Target, a cereblon homolog from Apocrita: MWQTVVCCLLNYSPMGSKHLFDTTTSYILCRRCGADLADTKHIINHLSPEANIAINQTIFEQKDVAVQVFSNSLGIKFYSISFSNTKCTAINNWQQNFTWYPGYAWKPCICKQCGVHHGWVFEPIESIDFNPNQPSKKGFFVLKLAFLLNKKFADSLIVVPKSYMN
Starting binder, an 89-residue minibinder: DIEEDLEKVFELVERIIYDSSNIKEDAKELLAILKKMLESDEVSEELKKYLQKLYDIVSSMLPKKFFGISPASIPELVDILFEIRNSPR

Structure prediction before any mutation:
Amino acid sequence: MWQTVVCCLLNYSPMGSKHLFDTTTSYILCRRCGADLADTKHIINHLSPEANIAINQTIFEQKDVAVQVFSNSLGIKFYSISFSNTKCTAINNWQQNFTWYPGYAWKPCICKQCGVHHGWVFEPIESIDFNPNQPSKKGFFVLKLAFLLNKKFADSLIVVPKSYMN
Amino acid sequence: DIEEDLEKVFELVERIIYDSSNIKEDAKELLAILKKMLESDEVSEELKKYLQKLYDIVSSMLPKKFFGISPASIPELVDILFEIRNSPR
């Protein structure tokens, strides 16, 4: 087809076509299986009153990222960052109990490819009936940092990411 | 046997994580199976280490979790299931 040929000629300058590599390397991957999970441009700082603390970090080449620390009932802590949009797939029913964000219901979300739990999606309570399965644009995601992998860092290594050596 | 008990453990924990409808009953049944396995001489000490962690997590939910699971409980349960699955029997 016309467009396929034109696209190949214009975009098949692999040494000079950084847009293609920058697009693929700007993604955050599922650390378990390598699936594309999120774009770093969608990182947001949406603080929860339930977080123990928020730590200002430079991560995924983004400055001033709020890394929120949550803990469970046993005091075990985990670190998270928030996104306006991700490929994390919401599961279960919308729940309002123990929400981390007043006015929002929540669902766990998982990697669509391997099913690992990445975190949670939050949706305004007034809109969950209209969005029973996945969040609307008014929703947002909170993902566990430990299961995220910077695609740019992974592409620069010879070895496969060994986070699965657990 | 150990494999049947582990299959039930995985099933119950997955219901606790991904189906919020019967958390209290599922947690009670899970604790009973975990106690049985922790008292068995046929379960390896490495597996018992993770089964004990799971027991402690789930038992902490019962007296204070009558209203369901919180977001913070999910990553804890998910992580310990991974360790149990990869432990020698």
């Amino acid at each position: 087809m016309w467009q396929t040929v034109v696209c190949c000629l214009l975009n098949y300058s692999p040494m000079g076509s950084k847009h293609l590599f920058d697009t693929t390397t700007s993604y955050i991957l599922c650390r378990r299986c390598g699936a594309d999970l999120a774009d770093t441009k969608h990182i947001i700082n949406h603080l929860s009153p339930e977080a123990n603390i928020a730590i200002n970090q430079t991560i995924f080449e983004q400055k001033d990222v709020a890394v929120q620390v949550f803990s469970n009932s046993l005091g075990i802590k985990f670190y998270s960052i928030s996104f306006s949009n991700t490929k994390c797939t919401a599961i279960n029913n919308w729940q309002q109990n123990f929400t981390w964000y007043p006015g929002y219901a929540w669902k766990p979300c998982i990697c669509k490819q391997c099913g690992v739990h990445h975190g949670w999606v939050f949706e305004p309570i007034e809109s969950i009936d209209f969005n029973p399965n996945q969040p609307s644009k008014k929703g947002f995601f909170v993902l566990k940092l430990a299961f995220l992998l910077n695609k740019k860092f992974a592409d620069s290594l010879i070895v496969v990411p060994k986070s699965y050596m657990n | 046997d150990i494999e049947e008990d582990l299959e039930k453990v995985f099933e119950l924990v997955e219901r606790i994580i991904y189906d919020s409808s019967n958390i209290k009953e599922d947690a009670k049944e899970l604790l009973a199976i975990l106690k049985k396995m922790l008292e068995s001489d046929e379960v390896s000490e490495e597996l018992k280490k993770y089964l004990q962690k799971l027991y402690d997590i789930v038992s902490s939910m019962l007296p204070k979790k009558f209203f369901g699971i919180s977001p913070a409980s999910i990553p804890e349960l998910v992580d310990i299931l991974f360790e149990i699955r990869n432990s020698p029997r």

Cereblon is the substrate receptor of an E3 ubiquitin ligase. The sequence here may be only one domain of it. Structures and binding outcomes alike on this page are computed; nothing has been measured.

The site on the target centers on three tryptophans, W100, W106 and W120, with F98 beside them. Around this aromatic patch lie I91, P108 and H117, a polar edge at N72 and S73, and the backbone-rich stretch C114, G115 and V116 near the charged R32.

The starting binder meets this surface mostly with helix 4 and the loop before it. Its P71 packs against F98 and all three tryptophans, and its backbone hydrogen-bonds to W120. Next to it, binder I74 covers W106 and H117, P75 lies over F78, H117, W120 and K144, and V78 touches H117. Binder E76 hydrogen-bonds to N72, and A72 packs on the same residue. Farther out, Y18 in helix 1 packs on I91, with a backbone hydrogen bond to N92, while S60 in helix 3 hydrogen-bonds to S73.

In what follows, each mutant is built on the parent sequence, meaning the best design so far.

## Mutant 1: Y18L/S60R/S70M/A72Y

The substitutions fall in helix 1 (Y18L), helix 3 (S60R), the loop before helix 4 (S70M) and the start of helix 4 (A72Y). Computed binding goes down sharply, and the parent sequence is kept.

In the parent, Y18 packs on target I91, S60 hydrogen-bonds to S73, S70 rests on F98 and A72 sits against N72. The model of the mutant is too uncertain to show what replaces these contacts. One plausible problem is size: tyrosine is far bulkier than alanine and may crowd the surface around N72. With four changes at once, the blame can't be assigned.

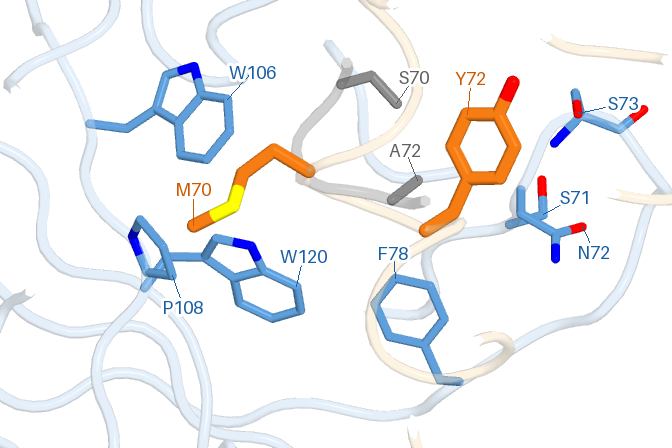
S70M and A72Y near target residues S71, N72, S73, F78, W106, P108 and W120, with the old side chains gray, the new ones orange and the target blue, laid onto the parent's pose. In every panel, a dashed line is a polar contact in that particular model; the text goes by what most predictions agree on, which may be fewer bonds.

## Mutant 2: P71M/I74Y/E76Q/V78N

All four substitutions are in helix 4. This mutant is predicted to bind much more weakly, so the parent sequence stays as it was.

The parent's P71 covers F98 and the three tryptophans, I74 packs on W106 and H117, E76 hydrogen-bonds to N72, and V78 packs on H117. No reliable arrangement emerges for the new side chains. V78N puts a polar amide where a greasy side chain had packed, which probably suits the spot poorly, but the other three changes may matter as much or more.

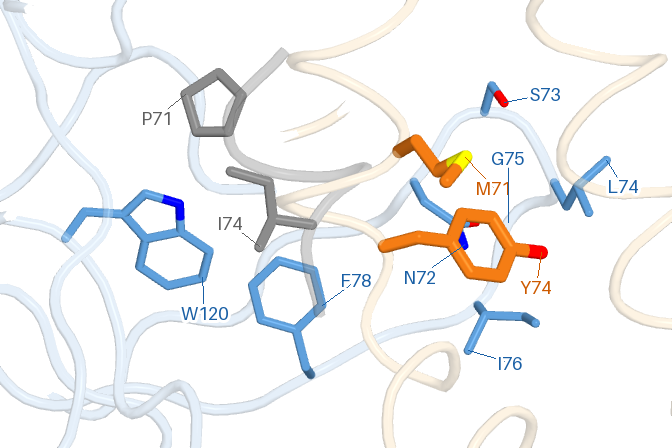
P71M and I74Y near target residues N72, S73, L74, G75, I76, F78 and W120, laid onto the parent's pose.

## Mutant 3: Y18F/K24R/I69Q/F82K

Here the substitutions are spread over helix 1 (Y18F), helix 2 (K24R), the loop (I69Q) and helix 4 (F82K). Computed binding goes down, though less steeply than for the first two mutants. The parent sequence carries on.

Y18 contributes packing on I91 and a backbone hydrogen bond to N92. K24 has no lasting contact with the target, I69 only grazes Q95, N97, F98 and W106, and F82 is lightly placed near R32 and N166. The mutant's own contacts can't be read with confidence. Two greasy side chains, at 69 and 82, become polar or charged, and this may be what costs binding.

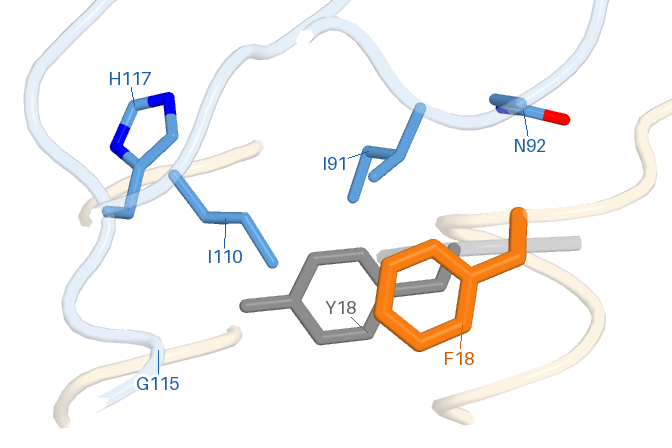
Y18F near target residues I91, N92, I110, G115 and H117.

## Mutant 4: G68S/I69K

Two neighboring loop residues change. The mutant is predicted to weaken binding severely, and the parent sequence is retained.

Before the change, G68 lies close to F98, and I69 makes light contact with Q95, N97, F98 and W106. Where the new pair ends up is unclear from the prediction. A likely difficulty is K69, which brings a positive charge to a place where a greasy side chain had been near F98 and W106. G68S can't be ruled out as a contributor.

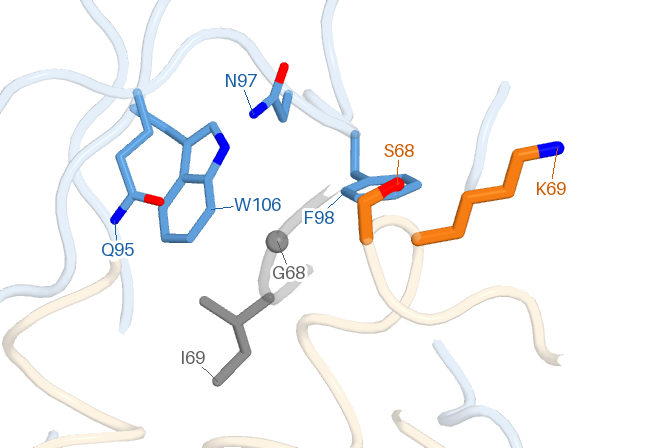
G68S and I69K near target residues Q95, N97, F98 and W106, laid onto the parent's pose.

## Mutant 5: I57V/P75G

One substitution is in helix 3 (I57V), the other in helix 4 (P75G). Computed binding goes up, and this mutant becomes the new parent sequence.

On paper, P75G gives up a lot: proline packs on F78, H117, W120 and K144, while glycine only brushes H117 and W120. Binder I74 also loses H117. In return, V57 packs on L74, which I57 had only grazed, and F82 now packs on G115 and V116. Glycine's small size may let the helix sit where F82 can reach that stretch. The two substitutions are not tested apart.

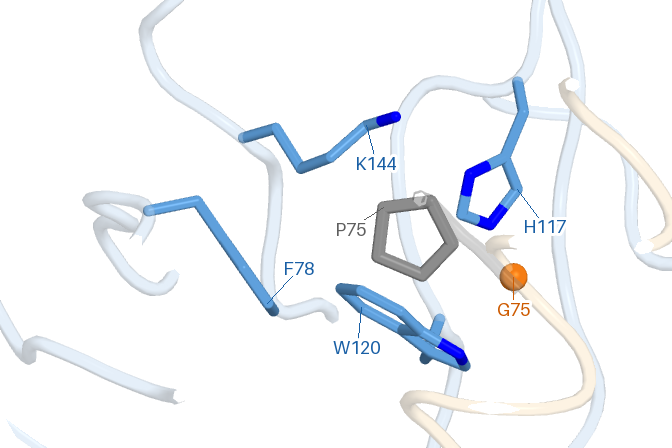
P75G near target residues F78, H117, W120 and K144.

## Mutant 6: G68I/V78L

The loop gains a side chain (G68I), and helix 4 gets a slightly longer one (V78L). The mutant is predicted to strengthen binding and replaces the parent sequence.

G68 had only skimmed N97 and F98; I68 packs on F98. L78 keeps all of V78's partners: I91, P108 and H117. Nearby, binder D79 picks up a hydrogen bond to H117, and F82 extends its packing to C114. Two larger greasy side chains probably cover more of the greasy surface, but their shares in the gain can't be separated.

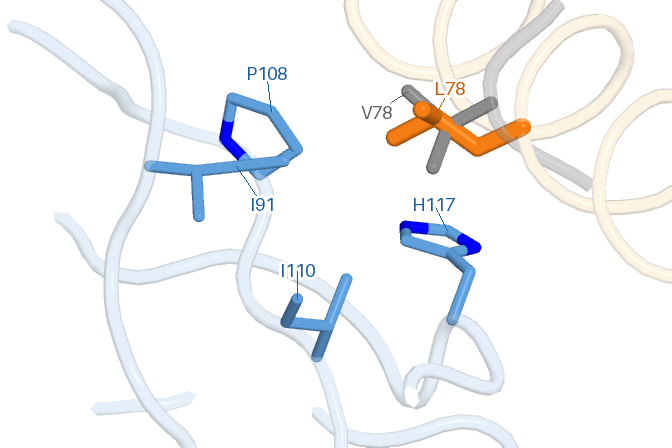
V78L near target residues I91, P108, I110 and H117.

## Mutant 7: Y18A/S60Q/E76L

These substitutions trim helix 1 (Y18A), lengthen a side chain in helix 3 (S60Q) and swap a charge for a greasy group in helix 4 (E76L). Computed binding goes up again, and the mutant is carried forward.

Y18 had packed on N92, and A18 touches nothing steadily. Position 60 is as marginal as before, near S73 and L74. E76 had hydrogen bonds to N72 and S73, including one to the backbone of S73; L76 gives these up but packs on N72 and L74. Binder A72 also settles onto N72. Greasy contact with L74 may repay the lost polar contacts, though no mutant isolates E76L.

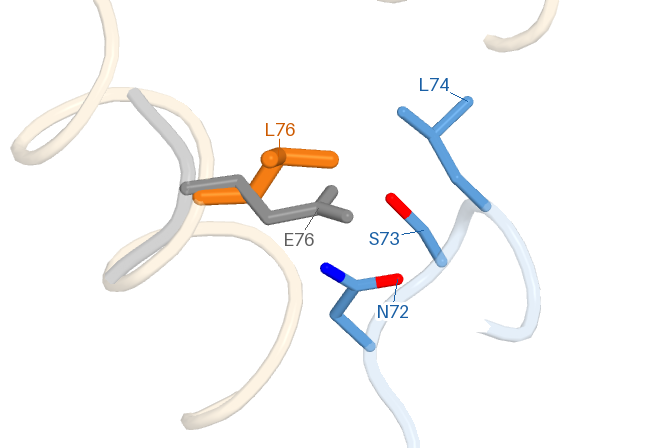
E76L near target residues N72, S73 and L74.

## Mutant 8: G75A/L78I

Both substitutions are in helix 4, and each looks modest. Computed binding goes down, so the parent sequence stands.

A75 actually gains packing on F78 and W120, where G75 had only brushed H117 and W120. I78 holds on to P108 and H117 but loses I91. Isoleucine is as greasy as leucine but branches differently, which may be why it misses I91. The added contacts at 75 evidently don't make up the difference, and either change could be responsible.

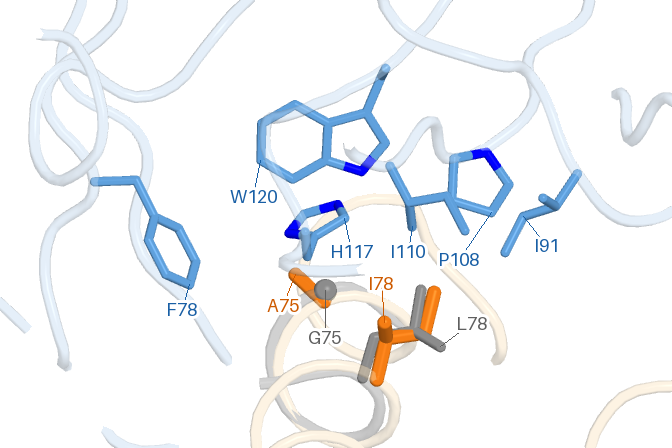
G75A and L78I near target residues F78, I91, P108, I110, H117 and W120.

## Mutant 9: P71S/G75S

Serine replaces both residues, again in helix 4. The predicted loss of binding is large, and the parent sequence is unchanged.

P71 is the residue that spans F98, W100, W106 and W120 and hydrogen-bonds to W120 through its backbone. G75 contributes only faint contact with H117 and W120. The mutant's interface is not predicted with any certainty. Serine lacks proline's compact, rigid ring, which may be what fits among the aromatic residues, but G75S changes at the same time.

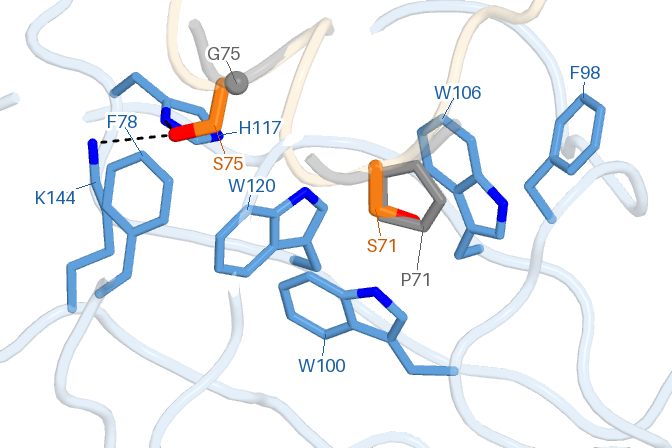
P71S and G75S near target residues F78, F98, W100, W106, H117, W120 and K144.

## Mutant 10: A18K/I23P/I69L/I74T

Four substitutions reach helix 1 (A18K), helix 2 (I23P), the loop (I69L) and helix 4 (I74T). The mutant is predicted to strengthen binding and becomes the parent sequence.

K18 packs on N92, where A18 had no steady partner; its longer side chain probably accounts for the reach. Position 23 is away from the target both before and after. L69 keeps the same light contacts as I69, and T74 still packs on W106 and P108. Binder I68 adds N97 to its contacts. Which substitution matters most is unknown.

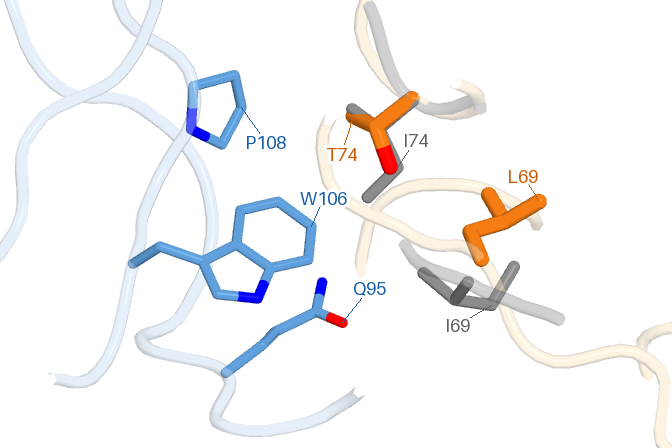
I69L and I74T near target residues Q95, W106 and P108.

## Mutant 11: L38I/F82Y

One substitution is in helix 2 (L38I), the other in helix 4 (F82Y). Computed binding barely moves, and the parent sequence is kept.

Position 38 has no steady contact either way. F82 packs on R32, C114, G115 and V116; Y82 retains only G115 and V116. Against that, binder E83 forms a salt bridge with R32, and K18 packs on N93. Tyrosine keeps the aromatic ring, and the gains and losses may roughly cancel.

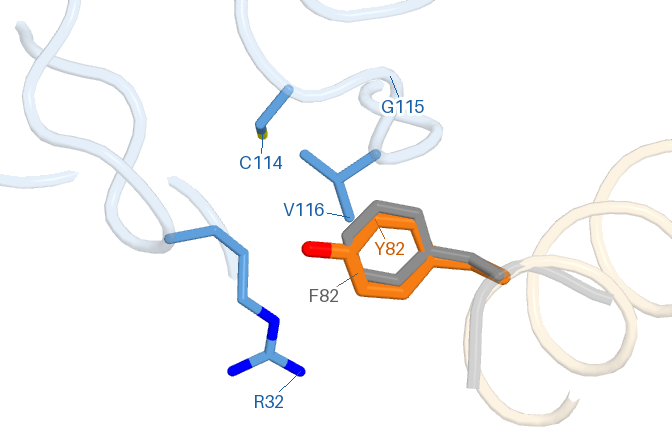
F82Y near target residues R32, C114, G115 and V116.

## Mutant 12: D56K/N86K

Lysine enters helix 3 (D56K) and the far end of helix 4 (N86K). The prediction is close to a tie, so the parent sequence remains.

D56 had no steady contact, while K56 packs on L74, as does its neighbor K53. At the other end, N86 had lain lightly against R32, and K86 now places a second positive charge near it. Repulsion there may offset the new packing on L74.

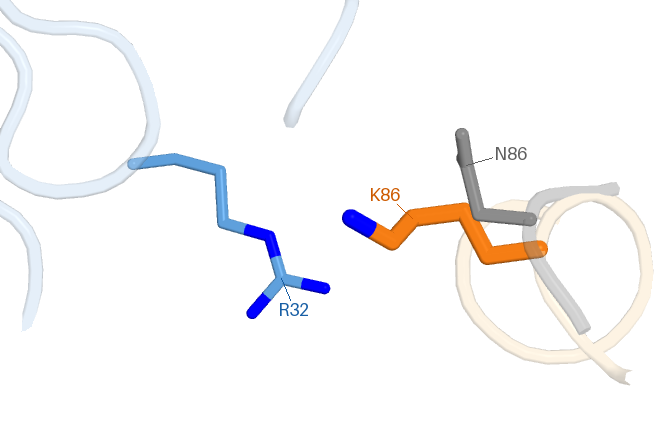
N86K near target residue R32.

## Mutant 13: P71S/L76A/L78I

Three helix 4 residues that face the target change together. Computed binding falls steeply, and the parent sequence is not replaced.

The parent has P71 among F98 and the tryptophans, L76 on L74, and L78 on I91, P108 and H117. None of the new contacts can be trusted in the model. Alanine is much smaller than leucine and probably covers less of L74, but P71S and L78I have each already appeared in a weaker mutant, so L76A can't be singled out.

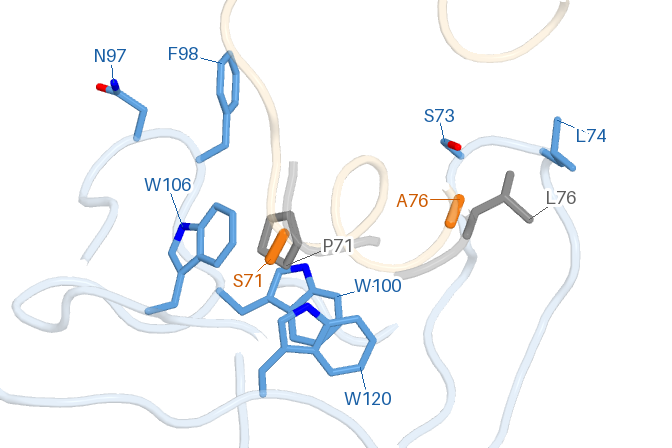
P71S and L76A near target residues S73, L74, N97, F98, W100, W106 and W120.

## Mutant 14: L69Q/F82V

The loop receives a polar residue (L69Q), and helix 4 a smaller greasy one (F82V). This mutant is predicted to weaken binding, and the parent sequence holds.

Q69 still grazes N97, F98 and W106 but no longer Q95. V82 has only slight contact with R32, G115 and V116, where F82 had packed firmly and also covered C114. Binder I68 loses N97. Valine is probably too small to fill phenylalanine's place, although L69Q may share the cost.

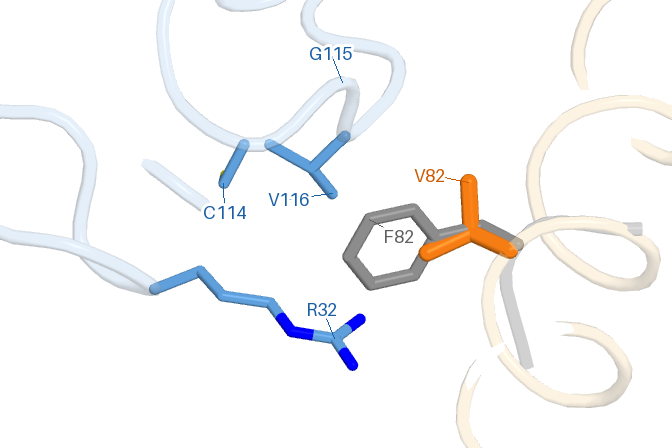
F82V near target residues R32, C114, G115 and V116.

## Mutant 15: Q60E/L69F/S70N/F82L

The substitutions are in helix 3 (Q60E), the loop (L69F and S70N) and helix 4 (F82L). Computed binding goes down, and the parent sequence stays in place.

E60 loses a faint contact with L74. F69 grazes only W106, fewer residues than L69 did. N70 packs on F98 just as S70 does. L82 keeps R32 and V116 but drops C114 and G115, perhaps because leucine lacks the broad aromatic ring. K18 gains N93, which is not enough to compensate.

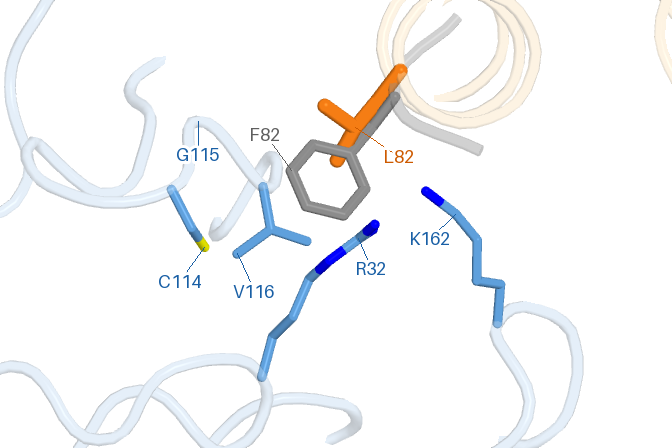
F82L near target residues R32, C114, G115, V116 and K162.

## Mutant 16: I17Y/P71M/L76W

One substitution is in helix 1 (I17Y), and two are in helix 4 (P71M and L76W). Computed binding drops by a wide margin, leaving the parent sequence as it was.

The parent's I17 makes a backbone hydrogen bond to Q95, P71 sits in the aromatic patch, and L76 packs on L74. The mutant's pose is too doubtful to say which of these survive. Tryptophan is much larger than leucine and may crowd the area around L74, but P71M is present too, as it was in an earlier weak mutant.

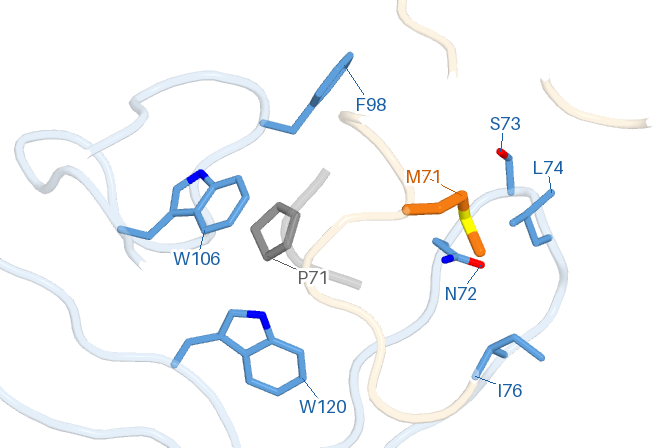
P71M near target residues N72, S73, L74, I76, F98, W106 and W120, laid onto the parent's pose.

## Mutant 17: P71L/A72L

Two adjacent residues at the start of helix 4 both become leucine. The mutant is predicted to bind far more weakly, and the parent sequence is retained.

P71 packs on F98 and the three tryptophans, and A72 packs on N72. What the leucines do instead is not resolved. Both are greasy, so lost greasiness is an unlikely cause; the extra bulk at 72, next to polar N72, may be a poor fit. The pair is not separated here.

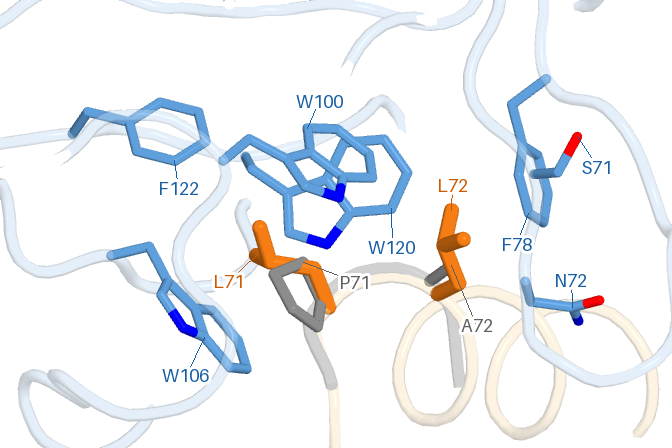
P71L and A72L near target residues S71, N72, F78, W100, W106, W120 and F122.

## Mutant 18: P71L/F82D

Helix 4 changes near its start (P71L) and farther along (F82D). Computed binding goes down heavily, and the parent sequence stays.

This time the contacts are readable. L71 keeps all of P71's partners, including the backbone hydrogen bond to W120, and adds T99 and F122. D82 forms a salt bridge with R32 but no longer packs on C114, G115 and V116, and binder L78 loses I91. One charge pair probably doesn't repay the lost aromatic packing, though a cost from P71L remains possible despite its fuller contacts.

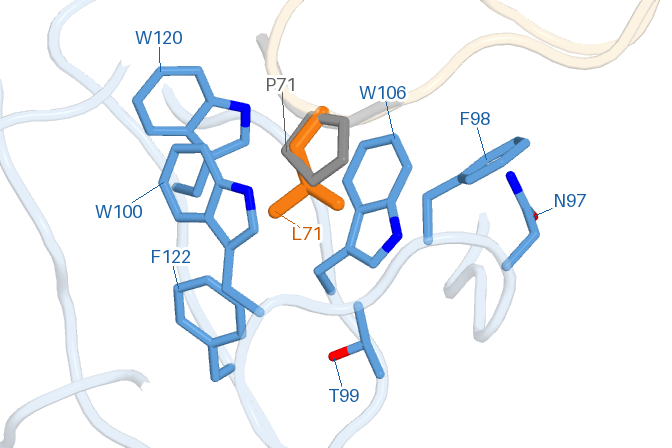
P71L near target residues N97, F98, T99, W100, W106, W120 and F122.

## The best design

The parent sequence left standing is mutant 10, predicted to bind far better than the starting binder: DIEEDLEKVFELVERIIKDSSNPKEDAKELLAILKKMLESDEVSEELKKYLQKLYDVVSQMLPKKFFILSPASTGLLLDILFEIRNSPR

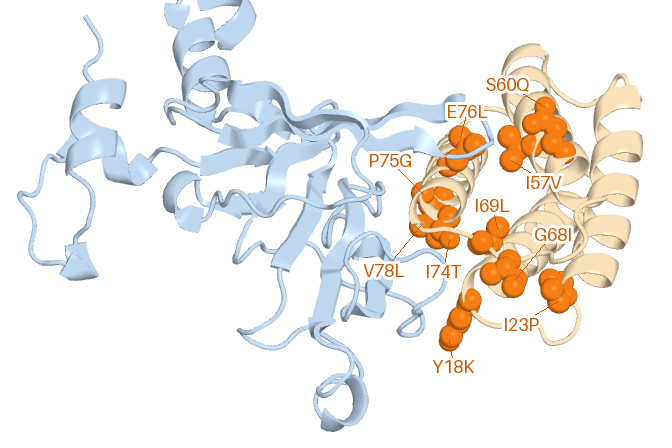
The whole complex, with the target pale blue, the binder pale orange and the side chains that differ from the start shown as orange spheres.

## What this target wants from a binder

The predictions favor a greasy, closely fitted helix 4 with a supporting loop. At its center is P71, against F98 and the three tryptophans. Every mutant that replaces it, with serine, methionine or leucine, is predicted to be much weaker. Other changes are always present, so the evidence is strong but not clean. Leucine's case also warns that more contacts need not mean better binding.

Position 82 favors an aromatic side chain over R32 and C114 to V116. Tyrosine is about as good as phenylalanine, while mutants with valine, leucine, lysine or aspartate are all weaker. Position 78 favors leucine, which reaches I91, P108 and H117; mutants with isoleucine or asparagine do worse.

Small residues look best at 72 and 75. Alanine at 72 rests on N72, and mutants with leucine or tyrosine there fail badly in the computation. Glycine at 75 arrives with a gain, and mutants with alanine or serine lose ground.

Around this core, medium-sized greasy residues suit 68, near N97 and F98, and 76, near L74. At 69, isoleucine and leucine both serve, while glutamine, lysine and phenylalanine appear only in weaker mutants. Position 74 accepts isoleucine or threonine beside W106 and P108. At the edge, K18 reaches N92, and the final model also shows D79 in a salt bridge with K144, a contact no substitution has tested.

The things to avoid are polar or charged side chains facing the aromatic patch, bulk beside N72, and trading broad packing for a single charge pair.